Side-chain changes in a minibinder for hydrogenase 2 maturation protease

The target was hydrogenase 2 maturation protease, a bacterial enzyme that trims the large subunit of its hydrogenase. The site consisted mostly of loops, bordered by a helix and a strand.

Target sequence: MVNLEKVLVLGIGNYLMGDEGVGVHCIHKLKKIKLPDNVEVVDGGTGGFHLLSYLSDNKIIIMIDATMDGKEEGQVCVIQPKFASDFPRALSAHDIGLRDLVESAVITGKLPKIYLIVISISSVQNMEINLSLKVNNSIPVVIDKVKEIIEFIHNSAG

The 63-residue starting binder: MRPKSLKELLRIFAEAARRHGVTGVDPDTVTREEALELLEDDDFDLPESARRQYYDFLREFFA

All structures and binding effects described here were computed, and none was measured.

In the starting model, binder Pro3, Ile12 and Phe57 gathered around target Met127, while binder Gln53, Tyr54 and Phe57 covered target Leu16. Just before the binder's third helix, its Pro47 lay against target Tyr15, Val24 and His28, and its Asp45 reached target His28 and Lys32. Each variant was made from, and compared with, the parent sequence, meaning the best design up to that point. Residues below belong to the binder unless marked as the target's.

Changing Lys4 to Ala, Glu15 to Arg, Arg19 to Lys and Ser49 to Thr rendered the binder less potent in the prediction. In the parent sequence, Lys4, Arg19 and Ser49 had hydrogen-bonded to target Asn126, Asn130 and Asp43, respectively. Disturbing those bonds may have mattered, but the variant could not be placed reliably, and no single change could be blamed.

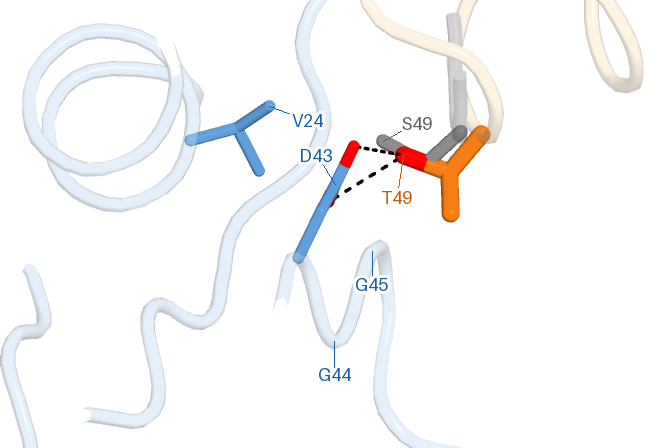
Ser49 to Thr, with the old side chain gray, the new one orange, and target Val24, Asp43, Gly44 and Gly45 blue. Each close-up shows one of several predicted models, with close polar atoms joined by dashes; only those that persist from model to model count as bonds in the text.

For Arg2 to Ile, Pro47 to Lys and Gln53 to Met, the model returned severely impaired binding and no dependable complex. Lysine put a flexible, charged chain where the proline ring had met target Tyr15, Val24 and His28, and methionine lacked the amide of Gln53, which had bonded to target Asn14. Their effects could not be separated.

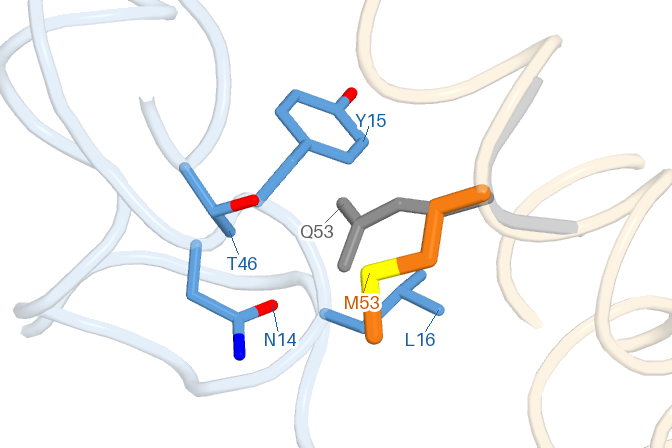
Gln53 to Met, overlaid on the earlier design's pose, beside target Asn14, Tyr15 and Leu16.

The predicted affinity conferred by Arg2 to Pro, Lys4 to Met, Ala50 to Leu and Arg52 to Lys trailed far behind that of the parent sequence. Ala50, in the third helix, had rested against target Tyr15, whereas the arginines had made little or no contact. Leucine may have been too bulky there, though the binding geometry was too uncertain to tell.

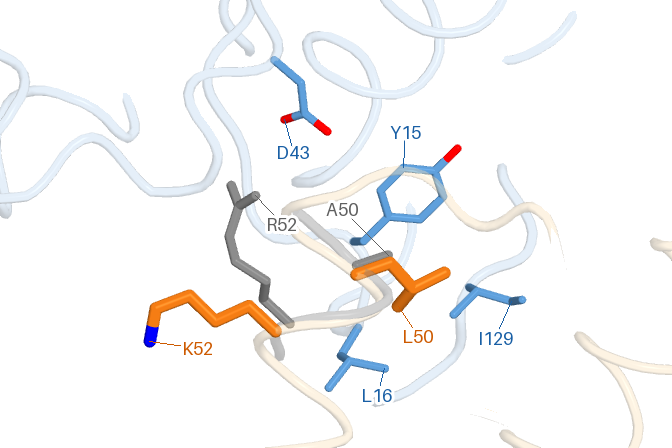
Ala50 to Leu and Arg52 to Lys, with target Tyr15, Leu16, Asp43 and Ile129.

The Pro3 to Arg variant was predicted to be a worse binder than the parent sequence. Pro3, in the opening loop, had leaned on target Met127. No trustworthy pose emerged, but a compact nonpolar ring probably suited that methionine better than a long, charged side chain did.

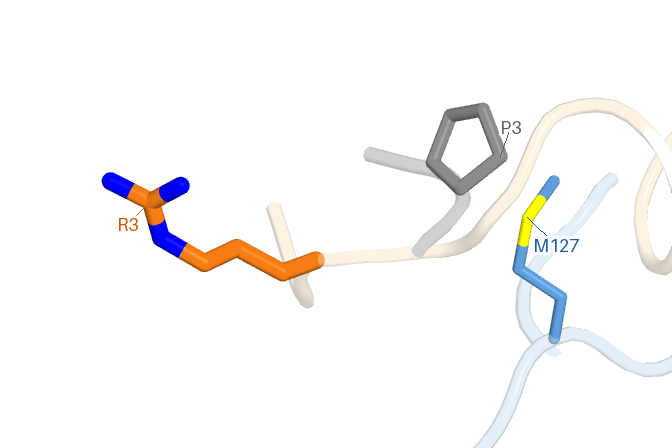
Pro3 to Arg, superimposed on the earlier design's pose, next to target Met127.

Asp45 to Trp appeared in the model to impair binding greatly. The aspartate had made a hydrogen bond to target His28 and a salt bridge to target Lys32. A large neutral ring could not replace that charge pairing, which may be why the variant found no convincing position on the target.

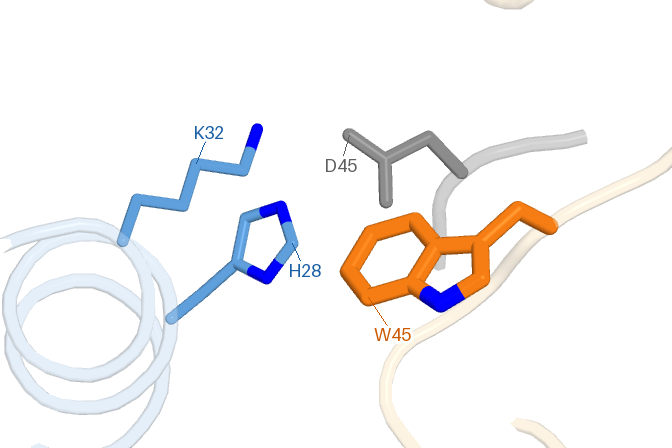
Asp45 to Trp, with target His28 and Lys32.

Together, Glu48 to Lys, Arg52 to Ala and Phe57 to Glu left the binder far less potent by prediction. Of these third-helix residues, only Phe57 had been well engaged, spanning target Leu16 and Met127. Burying a carboxylate between nonpolar side chains is costly, making this the likeliest cause, although there was no reliable structure to check.

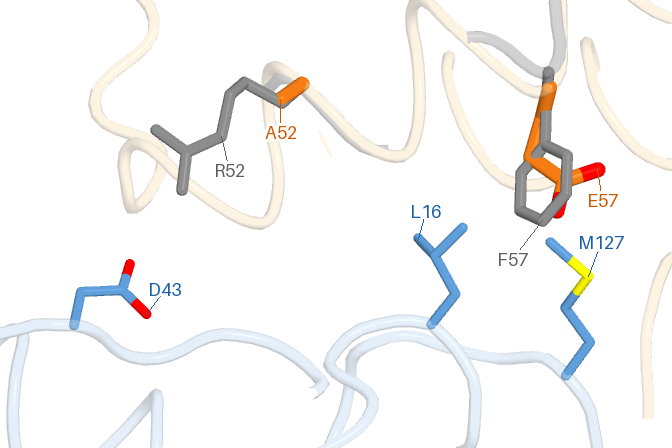
Phe57 to Glu and Arg52 to Ala, with target Leu16, Asp43 and Met127.

The computed result for Arg19 to Lys, Glu48 to Asp and Ser49 to Leu was much weaker binding, with the pose unresolved. Ser49, near the start of the third helix, had held target Asp43 through backbone and side-chain hydrogen bonds. Leucine removed the hydroxyl and added bulk, plausibly spoiling that close approach.

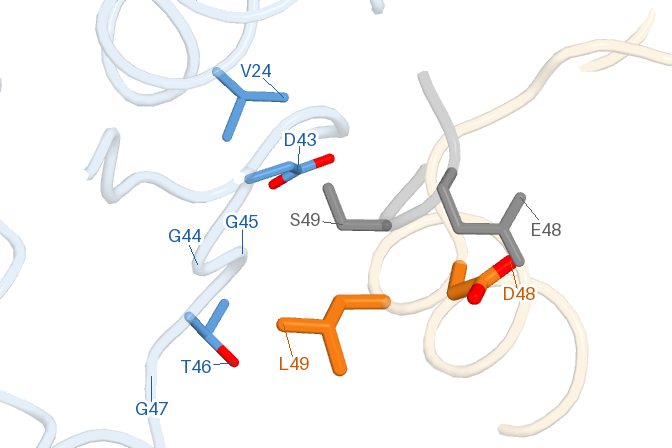
Ser49 to Leu and Glu48 to Asp, near target Val24 and the stretch from Asp43 to Gly47.

With Ile12 to Tyr, Pro47 to Ile, Glu48 to Asp and Ser49 to Ala, expected affinity fell far below that of the parent sequence. The variant enlarged the residue facing target Met127 and gave up both the proline ring and the serine hydroxyl. Any of these could have contributed, and its new contacts could not be established.

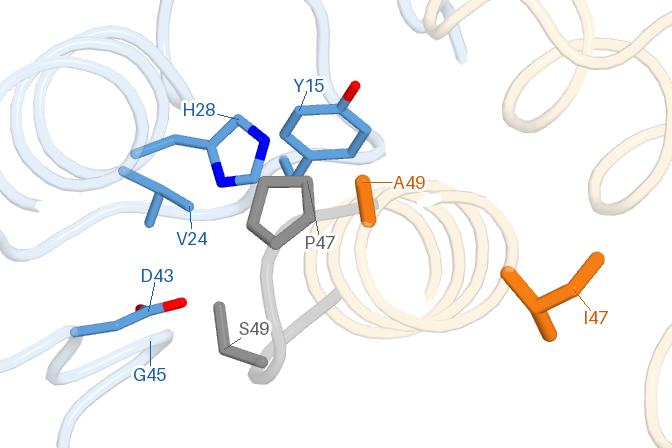
Pro47 to Ile and Ser49 to Ala, laid onto the earlier design's pose, with target Tyr15, Val24, His28 and Asp43.

The variant carrying Lys4 to Asn, Ile12 to Glu, Arg19 to Gln and Asp45 to Trp was modelled as a much poorer binder, without a settled pose. The tryptophan had already been damaging alone and could have accounted for this. A charge at position 12, beside target Met127, may have added to the harm.

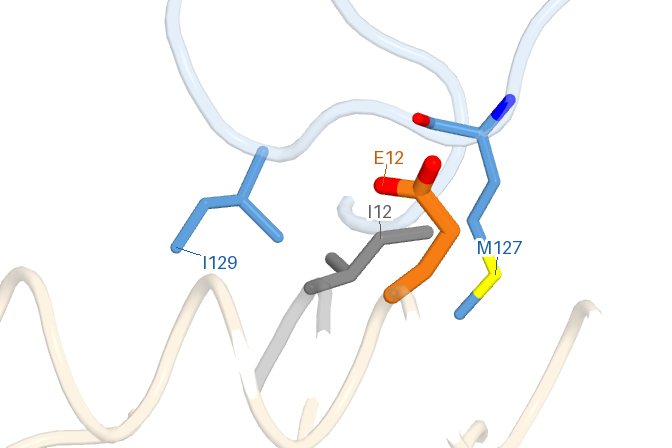
Ile12 to Glu, with target Met127 and Ile129.

Arg19 to Lys on its own appeared to improve predicted binding. Arginine, on the first helix, had touched and hydrogen-bonded to target Asn130. Lysine lay against target Ile129 instead, and neighbouring His20 gained a hydrogen bond to target Tyr15. Perhaps the slimmer side chain let the helix settle more favorably. The earlier losses that included this change therefore probably came from its companions. This variant became the parent sequence.

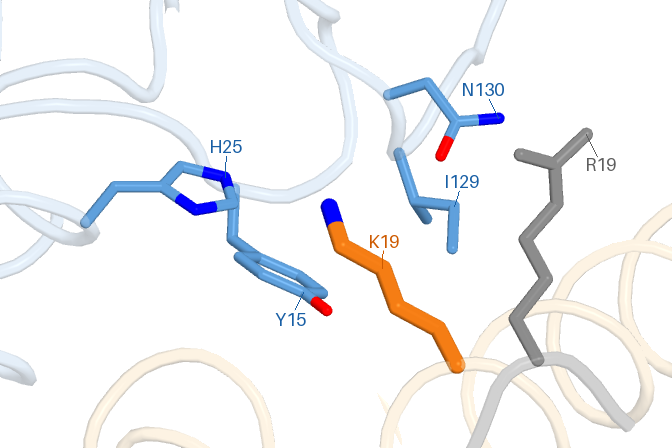
Arg19 to Lys, with target Tyr15, His25, Ile129 and Asn130.

Ile12 to Val, Arg32 to Ile and Tyr54 to Phe made the binder far more potent in the model. Val12 still met target Met127, Phe54 still met target Leu16, and position 32, on the second helix, had no lasting contact before or after. The contacts thus did not explain the gain. Trimming a methyl group and a hydroxyl may have refined the nonpolar fit, but no change was tested alone. All three were carried forward.

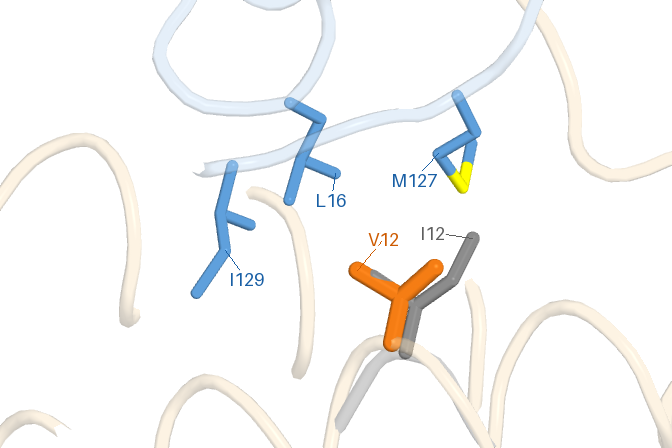
Ile12 to Val, with target Leu16, Met127 and Ile129.

For Glu8 to Tyr, Lys19 to Val and Pro47 to Met, the model gave sharply impaired binding. The original residues had rested on target Met127, on target Ile129 and on the patch around target Val24, respectively, while their replacements could not be located with confidence. Methionine was nonpolar but lacked proline's rigidity, one possible reason for the loss.

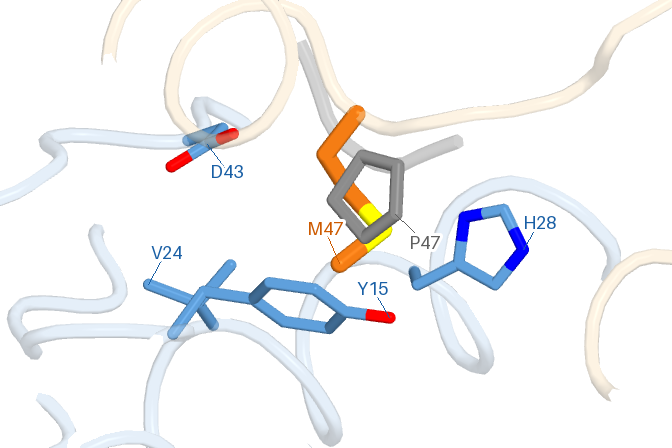
Pro47 to Met, with target Tyr15, Val24, His28 and Asp43.

The computed affinity with Glu37 to Ala roughly equalled that of the parent sequence. Neither side chain at this second-helix position engaged the target consistently, so the charge seemed dispensable. The change was not kept.

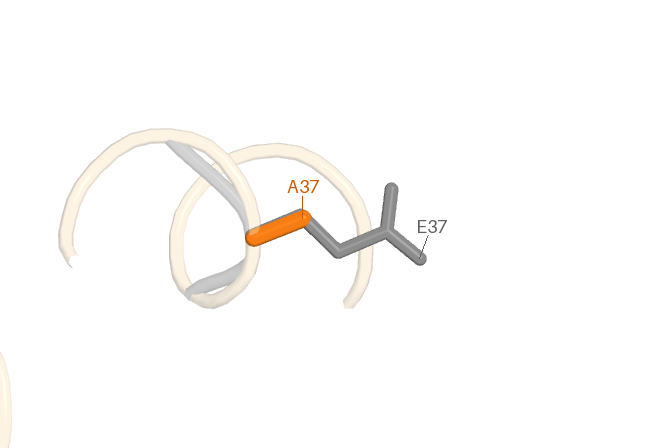
Glu37 to Ala, with no target residue near enough to draw.

The variant combining Glu15 to Ala, Gln53 to Met, Tyr55 to Lys and Phe62 to Gln was a better predicted binder than the parent sequence. By then Glu15 lay against target Ile129 and hydrogen-bonded to target Asn130, but it also sat near the like charge of target Glu128. Alanine merely grazed target Ile129 and presumably relieved the repulsion. Met53 traded the hydrogen bond to target Asn14 for packing against it, and stayed on target Leu16, a natural partner for methionine. Positions 55 and 62 remained off the interface, and Leu46 eased away from target Tyr15. The credit could not be divided, and all four changes entered the parent sequence.

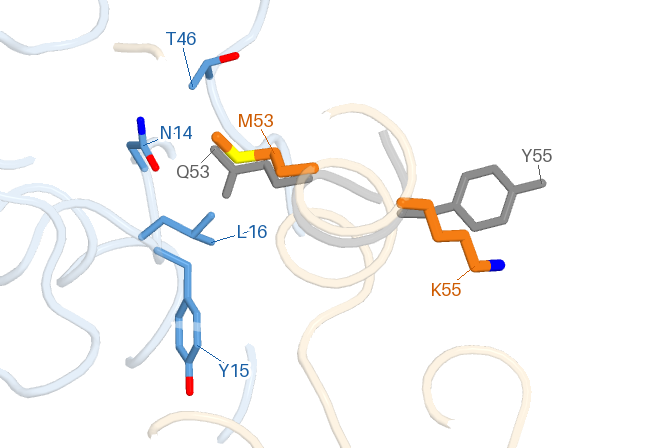
Gln53 to Met and Tyr55 to Lys, with target Asn14, Tyr15, Leu16 and Thr46.

Ala16 to Val appeared to impair binding in the prediction. Valine kept alanine's contact with target Ile129 and also reached target Tyr15. Lys19 gained a hydrogen bond to the backbone of target Ile129, and Leu46 returned to target Tyr15. However, Glu8 and Phe57 came off target Met127, and Val12 came off target Ile129. The branched side chain may have wedged the first helix out of its seat, so alanine stayed.

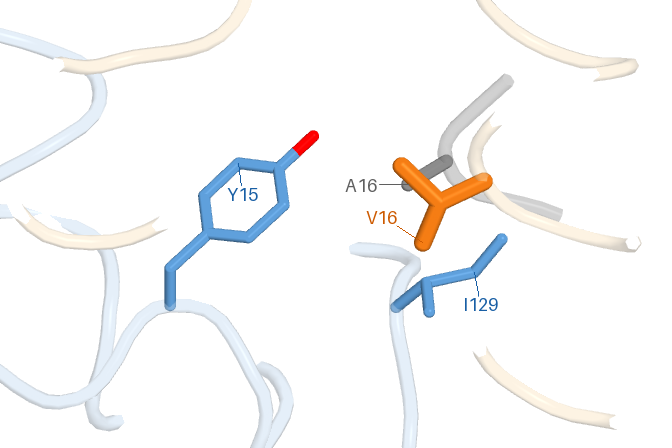
Ala16 to Val, with target Tyr15 and Ile129.

Leu46 to Asn rendered the binder far less potent by computation, with no clear bound arrangement. The leucine had only brushed target Tyr15 and His28, so direct contacts hardly explained a loss this large. Its nonpolar side chain may have braced the loop that presented Asp45 and Pro47.

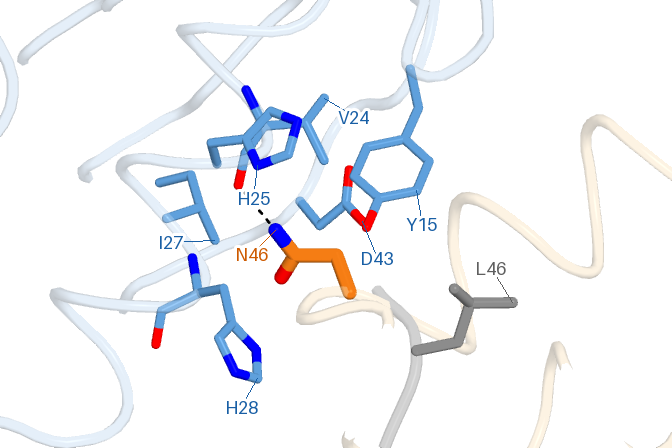
Leu46 to Asn, with target residues including Tyr15, Val24 and His28.

The prediction for Glu8 to Gln, Asp45 to Ile, Leu46 to Ser and Pro47 to Leu was greatly weakened binding. This variant removed the carboxylate paired with target Lys32, the adjoining leucine and the ring seated against target Tyr15, Val24 and His28. It yielded no credible pose, in keeping with the earlier single changes in this loop.

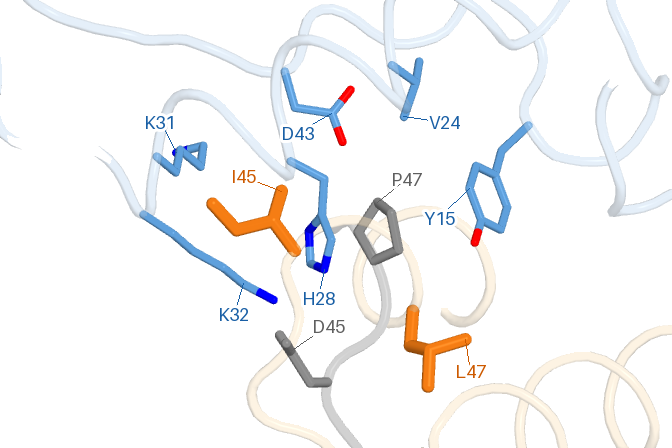
Asp45 to Ile and Pro47 to Leu, overlaid on the earlier design's pose, with target Tyr15, Val24, His28 and Lys32.

The modelled affinity conferred by Ala16 to Leu, Lys19 to Asn and Asp45 to Gln fell far short of that of the parent sequence. Leu16 still touched target Ile129, while Asn19 left it to hydrogen-bond with target Asn130. Gln45 kept the backbone hydrogen bond to target His28 but lost the side-chain bond and the salt bridge to target Lys32. Val12 also parted from target Ile129, and His20 lost its bond to target Tyr15. Both bulk at 16 and lost charge at 45 were plausible causes.

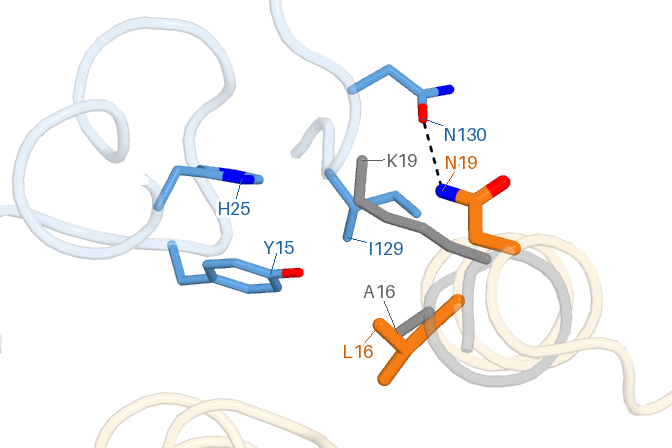
Lys19 to Asn and Ala16 to Leu, with target Tyr15, His25, Ile129 and Asn130.

The best design overall carried Ile12 to Val, Glu15 to Ala, Arg19 to Lys, Arg32 to Ile, Gln53 to Met, Tyr54 to Phe, Tyr55 to Lys and Phe62 to Gln. It was predicted to bind far better than the starting binder, and its interface was modelled with confidence.

Final sequence: MRPKSLKELLRVFAAAARKHGVTGVDPDTVTIEEALELLEDDDFDLPESARRMFKDFLREFQA

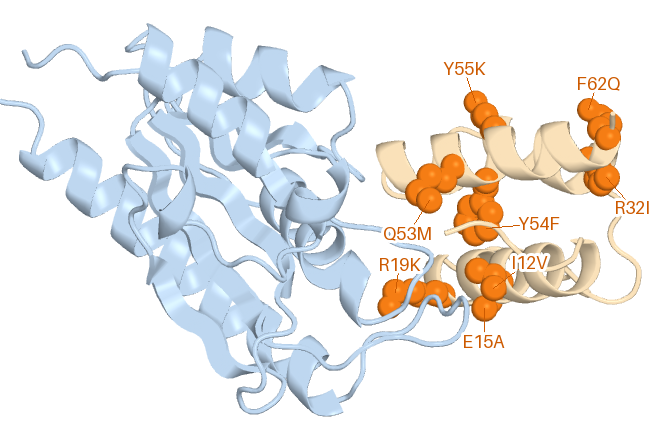
The whole final complex, with the target pale blue, the binder pale orange and the side chains that differ from the start as orange spheres.

Against this target, the predictions favored nonpolar side chains of well-matched size: Met53, Phe54 and Phe57 over target Leu16, and Pro3, Val12 and Phe57 around target Met127. Beside target Ile129 they favored a small Ala16 and lysine over arginine at 19, with His20 bonding to target Tyr15. Lys19 was the only improvement isolated, so Val12, Ala15, Met53 and Phe54 were supported only as members of groups.

They also favored preserving the loop into the third helix, with an acidic Asp45 for target His28 and Lys32, followed by a nonpolar Leu46. The evidence for a rigid Pro47, a small polar Ser49 at target Asp43 and a small Ala50 at target Tyr15 was consistent but came only from combined changes. On these predictions, the things to avoid were extra bulk at 16, loss of the charge at 45, a polar residue at 46, arginine at 3 and, less certainly, acidic side chains at 12 and 57 or close to target Glu128.